# Editing a minibinder against an Acidobacteriota transposase domain

The binder covers a surface made of short helical stretches, loops and strand residues. Small side chains and a hydrophobic patch lie toward one end, and a group of arginines toward the other. The target is the transposase IS111A/IS1328/IS1533 N-terminal domain-containing protein from Acidobacteriota, and the sequence used may be just one domain of it.

Target sequence: MIIIGCDFHPSWQQVAWLDRETGETGEQKLVHGSGEAQPFYKQLPRPALVGMEATGNCQWFIELVEDLGHVLWIGDAAQIRASYVRKQKNDRRDAGHILKLLAEGRFPRLWAPDREQRDLR

Starting design: HESPLERMRRHFQRAFRYADELIDLYEAWPHLSPGERRRAERREDRIYARMDEALDEIEEDADDANAAEYERFLEQLVELQKRAWALSQAARRQ

Co-folded model of the target and the binder:
Amino acid sequence: MIIIGCDFHPSWQQVAWLDRETGETGEQKLVHGSGEAQPFYKQLPRPALVGMEATGNCQWFIELVEDLGHVLWIGDAAQIRASYVRKQKNDRRDAGHILKLLAEGRFPRLWAPDREQRDLR
Amino acid sequence: HESPLERMRRHFQRAFRYADELIDLYEAWPHLSPGERRRAERREDRIYARMDEALDEIEEDADDANAAEYERFLEQLVELQKRAWALSQAARRQ
């Protein structure tokens, strides 16, 4: 399964991804106005896990990712920042940091289903 | 003149106000005309940008000496953000 940390902005996003089966990683900028998001997510094996901070003007992206058969987790920006404030700083508040939280099972979802939170970390 | 702890408190107070603004915005959302909604979307973006700035300032001031107060304020902010997010999703279903 591919996991993706997404640093989302209204007109663009930065992604950092890890293929958990191969260990391959990558980074890419996607410009929204030129339609780069859809082909990037469409080419991925399904399902991928995408994490991003809660923000405004993102409903179109939530729908795009879910319609393509991927899972999107919305996280609390303050808790994401707290994960490196409280502990030793390793990364910046960027797509790579979000990816790290997903990979380590520490992504602080704003809302989660009834299952135990440890299954989501 | 202001201590790091006092500065951190001030920026948390800013963040609380921005979270309250989001809550107010989303509570009003179902009643907005199309023109009002376009203005509300721009305001939403500005509020999130201001929240990010406040969180950046908090990060600069957080340290071992104020960790307990940092965690207490963070817990309060997290609850407000959960409420704002739930309202945003409910507002868009209408």

The 94-residue minibinder meets the target with its second and third helices. All structures and binding effects here are computed from models of the interface, not measured. Each trial edits the reference, meaning the best design so far, and is compared with it. Edited positions always belong to the binder.

## Trial 1: L74→R

L74, in helix 3, rests against the target's A78. With arginine here, predicted binding is unchanged. R74 only grazes the target's Q79 and A82, the binder shifts, and its E59 and E71 lose their contacts with the target's V85 and R86. Those contacts appear dispensable. The starting design remains the reference.

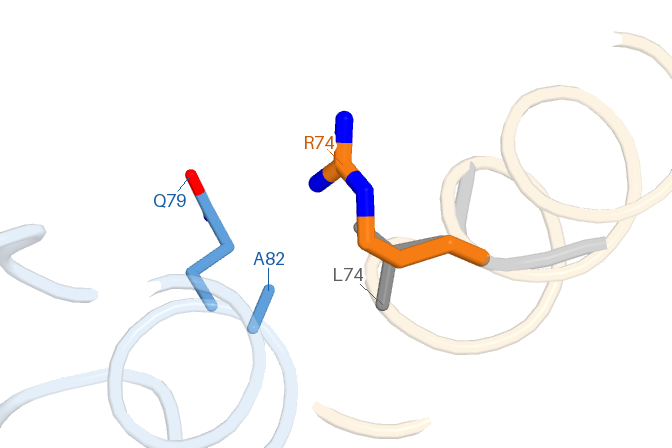
L74→R near the target's Q79 and A82, with the old binder overlaid on the new pose: old side chain gray, new one orange, target residues blue. These views use one predicted model apiece and draw its polar contacts as dashes; the text goes by what most predictions agree on, which may be fewer bonds.

## Trial 2: L5→F

L5 lies in helix 1 and makes no lasting contact with the target. The edit has no appreciable predicted effect and is set aside. F5 also stays away from the target, which probably explains the result.

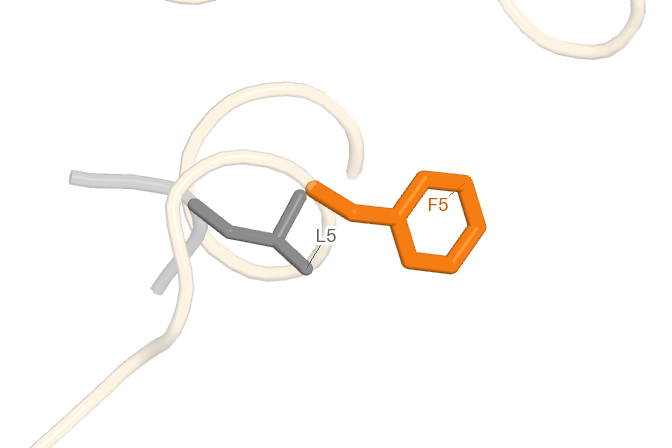
L5→F, with no target residue close enough to draw.

## Trial 3: E44→S and L74→F

E44, in helix 2, lies against the target's G56, and L74 against its A78. The variant is predicted to bind far more weakly and is dropped. The model finds no reliable placement for it. A shorter side chain at 44 or a rigid ring at 74 could be responsible, but the trial cannot separate them.

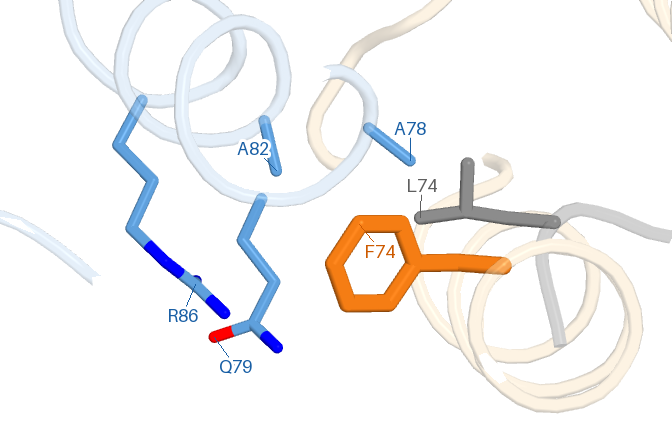
L74→F with the target's A78, Q79, A82 and R86.

## Trial 4: D45→P

D45, in helix 2, only brushes the target's P10, G56 and N57. Predicted binding stays about level, so the reference stands. P45 has no persistent target contact. Proline often disturbs a helix, yet no cost shows here, and the aspartate seems to contribute little.

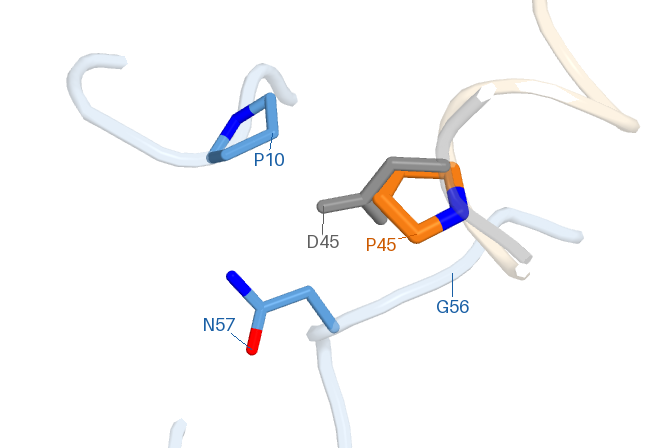
D45→P near the target's P10, G56 and N57.

## Trial 5: R46→E and W85→L

R46, in helix 2, has no regular partner on the target. W85, in helix 3, sits against the target's A54, I62, I74 and L110. The predicted effect is strongly negative, and both edits are discarded. No dependable bound arrangement emerges. Shrinking the tryptophan is the likelier cause, although the charge reversal could also matter.

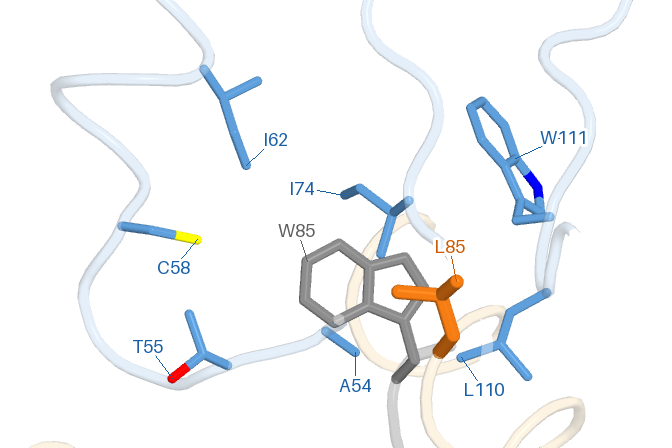
W85→L among the target's A54, I62, I74 and L110.

## Trial 6: W85→L

The same replacement of the tryptophan on the target's hydrophobic patch now comes alone. Predicted binding is again greatly reduced, and the reference keeps W85. The binder's placement is again uncertain, so this edit suffices for the loss. Leucine is hydrophobic too, but probably too small to span the surface that the indole ring covers.

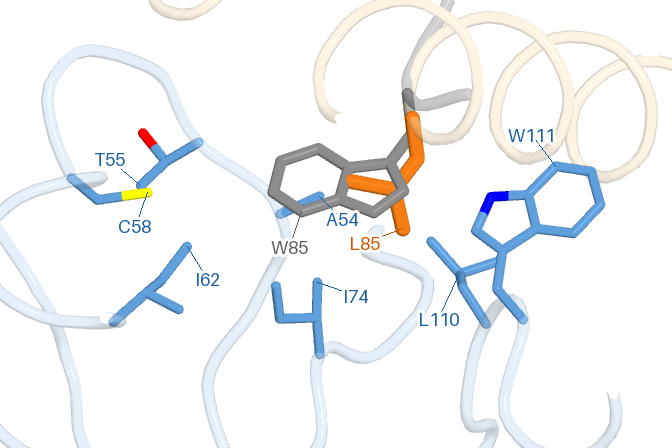
The single edit W85→L with the target's A54, I62, I74 and L110.

## Trial 7: L55→Y

L55, in helix 2, nestles against the target's A77, A78 and R81. The tyrosine variant performs about equally in silico and is not adopted. Y55 keeps A78 and R81 but loses A77. The site seems to have room for a ring without rewarding it.

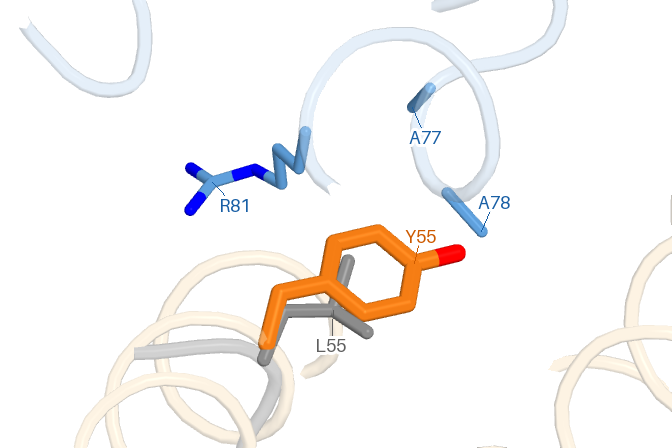
L55→Y beside the target's A77, A78 and R81.

## Trial 8: E44→Y

This trial changes only E44, the glutamate lying on the target's G56. The variant is expected to be a weaker binder, so E44 stays. The model cannot place it with confidence. A bulky ring may fit poorly against this loop, though no trustworthy contacts are available to confirm that.

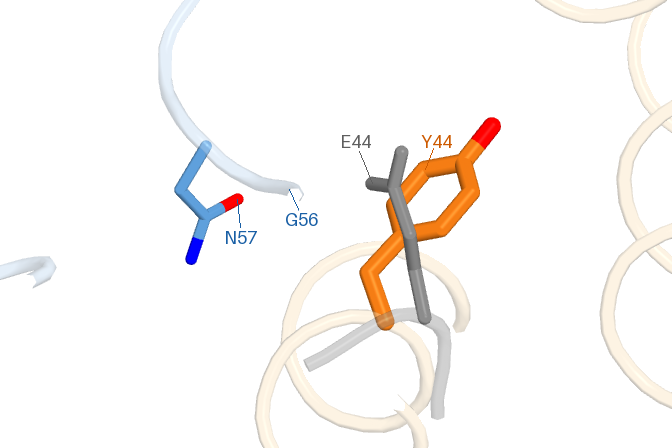
E44→Y by the target's G56 and N57.

## Trial 9: Y48→K

Y48, in helix 2, covers the target's T55 and G56. With lysine, predicted binding falls sharply, and the edit is dropped. No convincing docked position is found. Glycine leaves the backbone exposed for a flat ring to lie on, and a flexible, charged chain is probably a poor substitute.

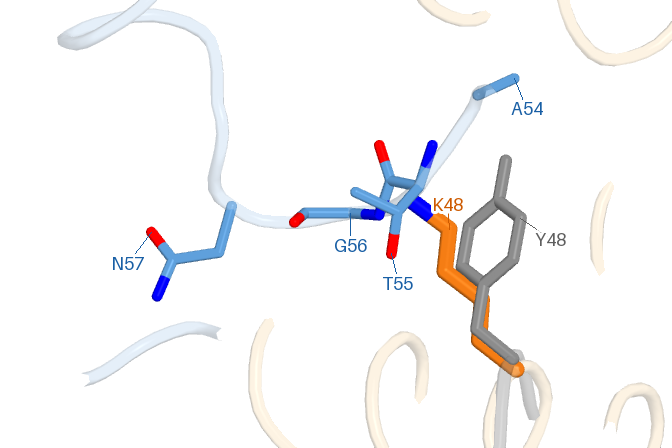
Y48→K, overlaid on the earlier design's pose, with the target's A54, T55, G56 and N57.

## Trial 10: Q81→H

Q81, in helix 3, hydrogen-bonds to the target's D76. Histidine improves predicted binding, and this variant becomes the reference. H81 preserves the hydrogen bond and also presses against the target's D76 and L110. The ring plausibly helps by adding packing to the polar contact. The binder's E59 and E71 let go of the target's V85 and R86, as in trial 1.

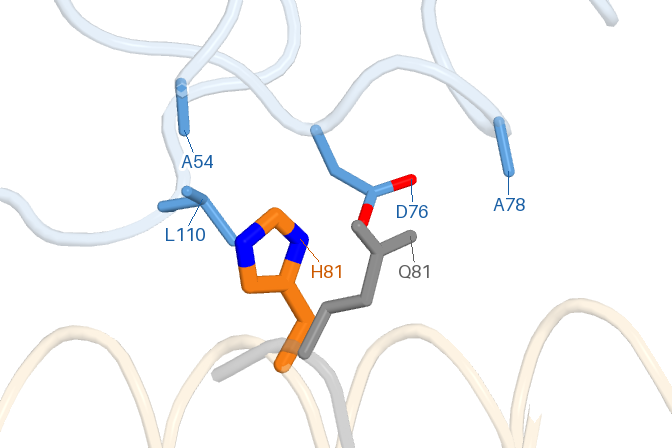
Q81→H with the target's A54, D76, A78 and L110.

## Trial 11: E44→M and E60→S

E44 touches the target's G56, while E60, also in helix 2, has no stable target contact. Together the edits are neutral for predicted binding, and neither is kept. M44 and S60 merely skim the target's N57 and K89, respectively. The binder's E41 gains packing on the target's N57, while its D45, Y48 and H81 each lose some. Glutamate at 44 thus seems replaceable, at least in this pairing.

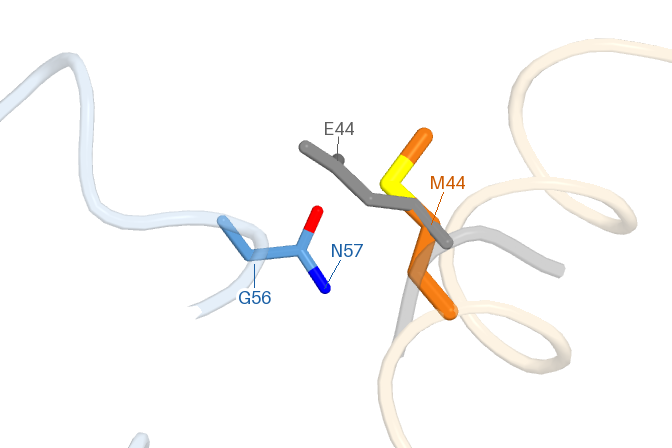
E44→M near the target's G56 and N57.

## Trial 12: E41→M

E41, in helix 2, hydrogen-bonds through its backbone to the target's N57. Predicted binding holds steady, and the reference is retained. M41 keeps the bond, as a backbone interaction allows, and adds packing on N57. The binder's Q89 also bonds to the target's Q59, but these additions bring no clear benefit.

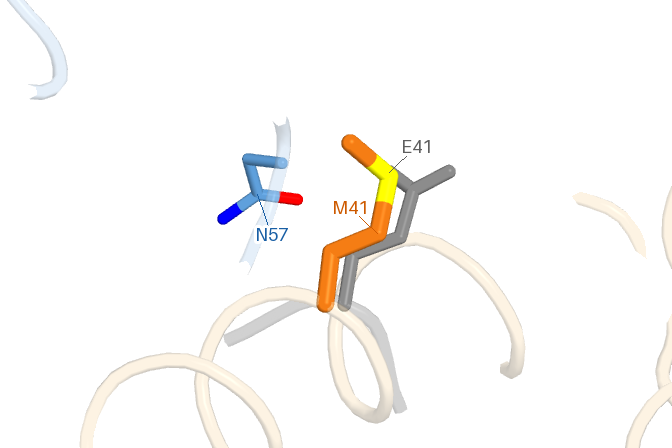
E41→M beside the target's N57.

## Trial 13: Y48→M and E59→W

In the reference, Y48 covers the target's A54, T55 and G56. E59, in helix 2, leans on the target's R81 and forms a salt bridge with it. The pair underperforms badly in silico and is not carried forward.

M48 touches only T55. W59 bonds to the backbone of R81 and lies against the target's Y84 and R86. The binder shifts, and its E41, E44 and D45 lose contacts with the target's G56–N57 loop. Losing the ring at 48 would fit trial 9, but W59 may share the responsibility.

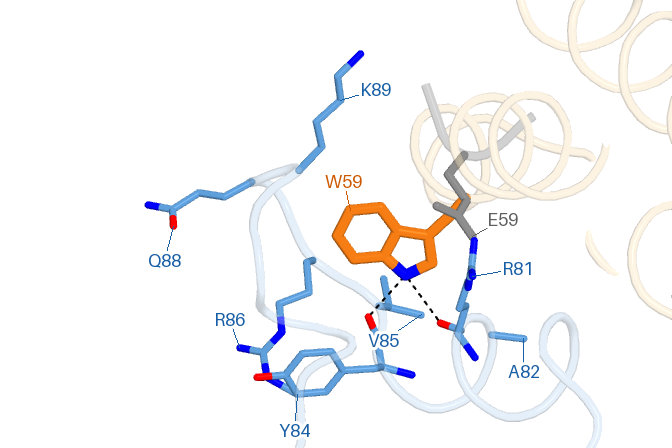
E59→W with the target's R81, Y84 and R86.

## Trial 14: D52→G

D52, in helix 2, forms salt bridges with the target's R81 and R93. The predicted effect is negative, so the aspartate stays. G52 offers only a backbone hydrogen bond to R81. The binder's E59 also loses its bridge to R81, and its K82 leaves the target's L110. Lost charge pairing is the likely cause, and glycine may loosen the helix as well.

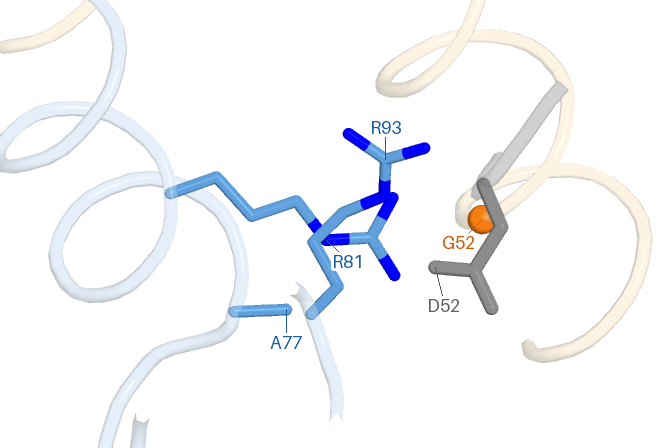
D52→G with the target's A77, R81 and R93.

## Trial 15: R92→Y

R92, near the end of helix 3, lies against the target's Q59 and hydrogen-bonds to it. The variant is predicted to bind more tightly and becomes the reference, now carrying H81 and Y92.

Y92 keeps the packing without the hydrogen bond, and a ring may simply cover Q59 better. Elsewhere, the binder's D56 and E59 gain polar contacts with the target's R93 and K89, while its D45 and H81 lose packing on the target's N57 and L110. The contacts do not single out a cause.

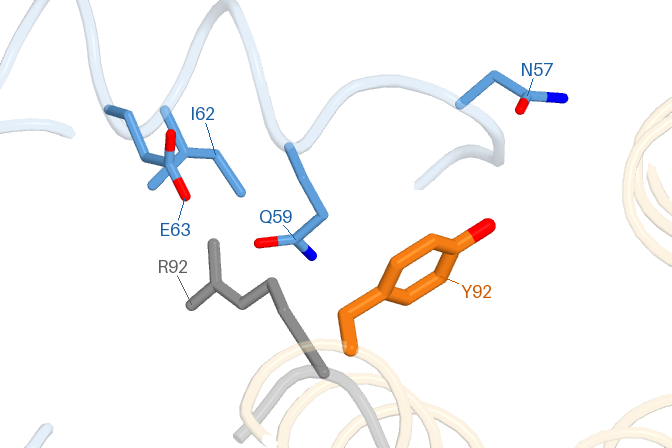
R92→Y with the target's N57, Q59, I62 and E63.

## Trial 16: D45→A and A62→R

D45 now hydrogen-bonds to the target's N57. A62, in the loop after helix 2, makes no consistent target contact. Predicted binding is greatly improved, and both edits join the reference.

R62 hydrogen-bonds to the backbone of the target's A82. A45 hardly touches N57, but the binder's E44 now bonds to both its side chain and its backbone. The polar contacts gained by D56 and E59 in trial 15 disappear. Arginine may secure one end of helix 2 while alanine lets E44 settle at the other, but neither edit is tested alone.

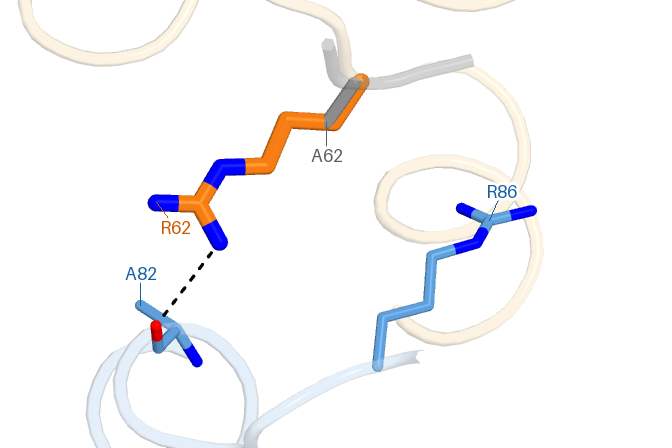
A62→R near the target's A82 and R86.

## Trial 17: E44→I and L55→Q

E44 rests on the target's G56 and hydrogen-bonds to its N57, while L55 contacts its A77, A78 and R81. This variant is expected to bind more weakly, leaving the reference in place.

I44 cannot make those side-chain hydrogen bonds and scarcely reaches G56. Q55 loses A77, keeps A78 and R81, and bonds to the A78 backbone. Packing also rearranges elsewhere. The missing N57 bonds or a polar group against the alanines could each explain the decline.

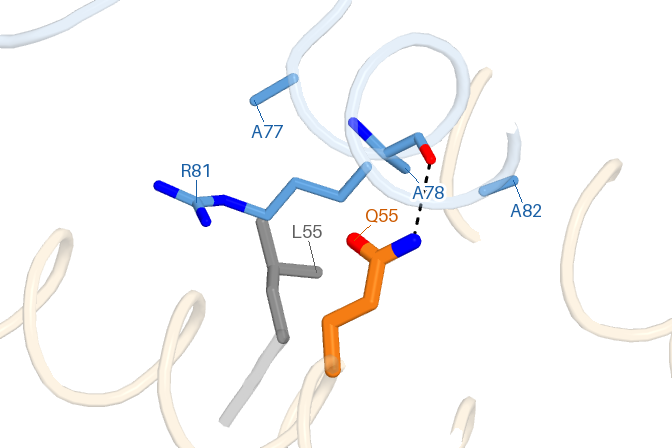
L55→Q with the target's A77, A78, R81 and A82.

## Trial 18: D56→E

D56, in helix 2, forms a salt bridge with the target's R81. Predicted binding is essentially the same, and the edit is not kept. E56 retains that bridge and also reaches the target's R92. An extra ion pair may be worth little if it is exposed to water.

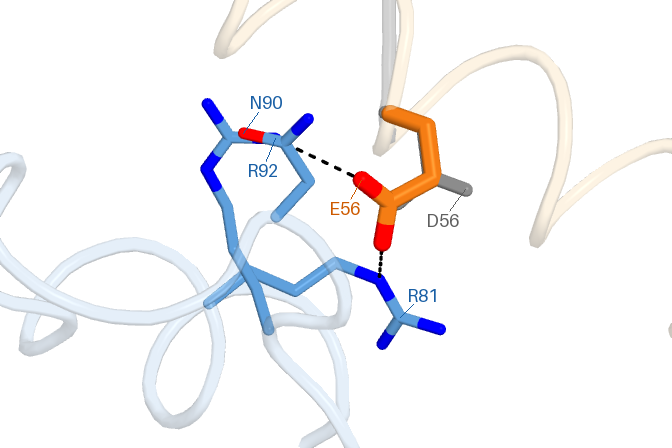
D56→E with the target's R81, N90 and R92.

## The final design

The best design comes from trial 16 and carries D45→A, A62→R, Q81→H and R92→Y. It is predicted to bind far more tightly than the starting design, and its interface is modelled with confidence.

Final design: HESPLERMRRHFQRAFRYADELIDLYEAWPHLSPGERRRAERREARIYARMDEALDEIEEDRDDANAAEYERFLEQLVELHKRAWALSQAAYRQ

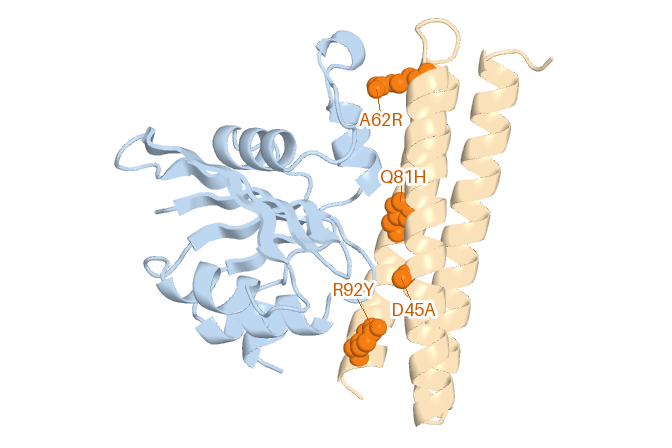
The final complex, with the target pale blue, the binder pale orange and the side chains that differ from the start as orange spheres.

## What this target wants

The predictions favor large aromatic residues at two binder positions: W85 on the target's A54, I62, I74 and L110, and Y48 over its A54–G56 loop. They also prefer histidine at 81, which both bonds to and packs against the target's D76, and tyrosine at 92 against its Q59.

Facing the target's R81 and R93, they favor an acid at binder position 52, while either acid serves at 56. Leucine or tyrosine suits position 55, against the target's A78 and R81. A45 and R62 are favored as a pair, with E44 bonding to the target's N57 and R62 to the backbone of its A82.

The models argue against leucine at 85, lysine at 48, glycine at 52 and tyrosine at 44. Extra contacts at positions 41 and 56 bring no predicted gain, so a new contact alone is weak evidence of a better design.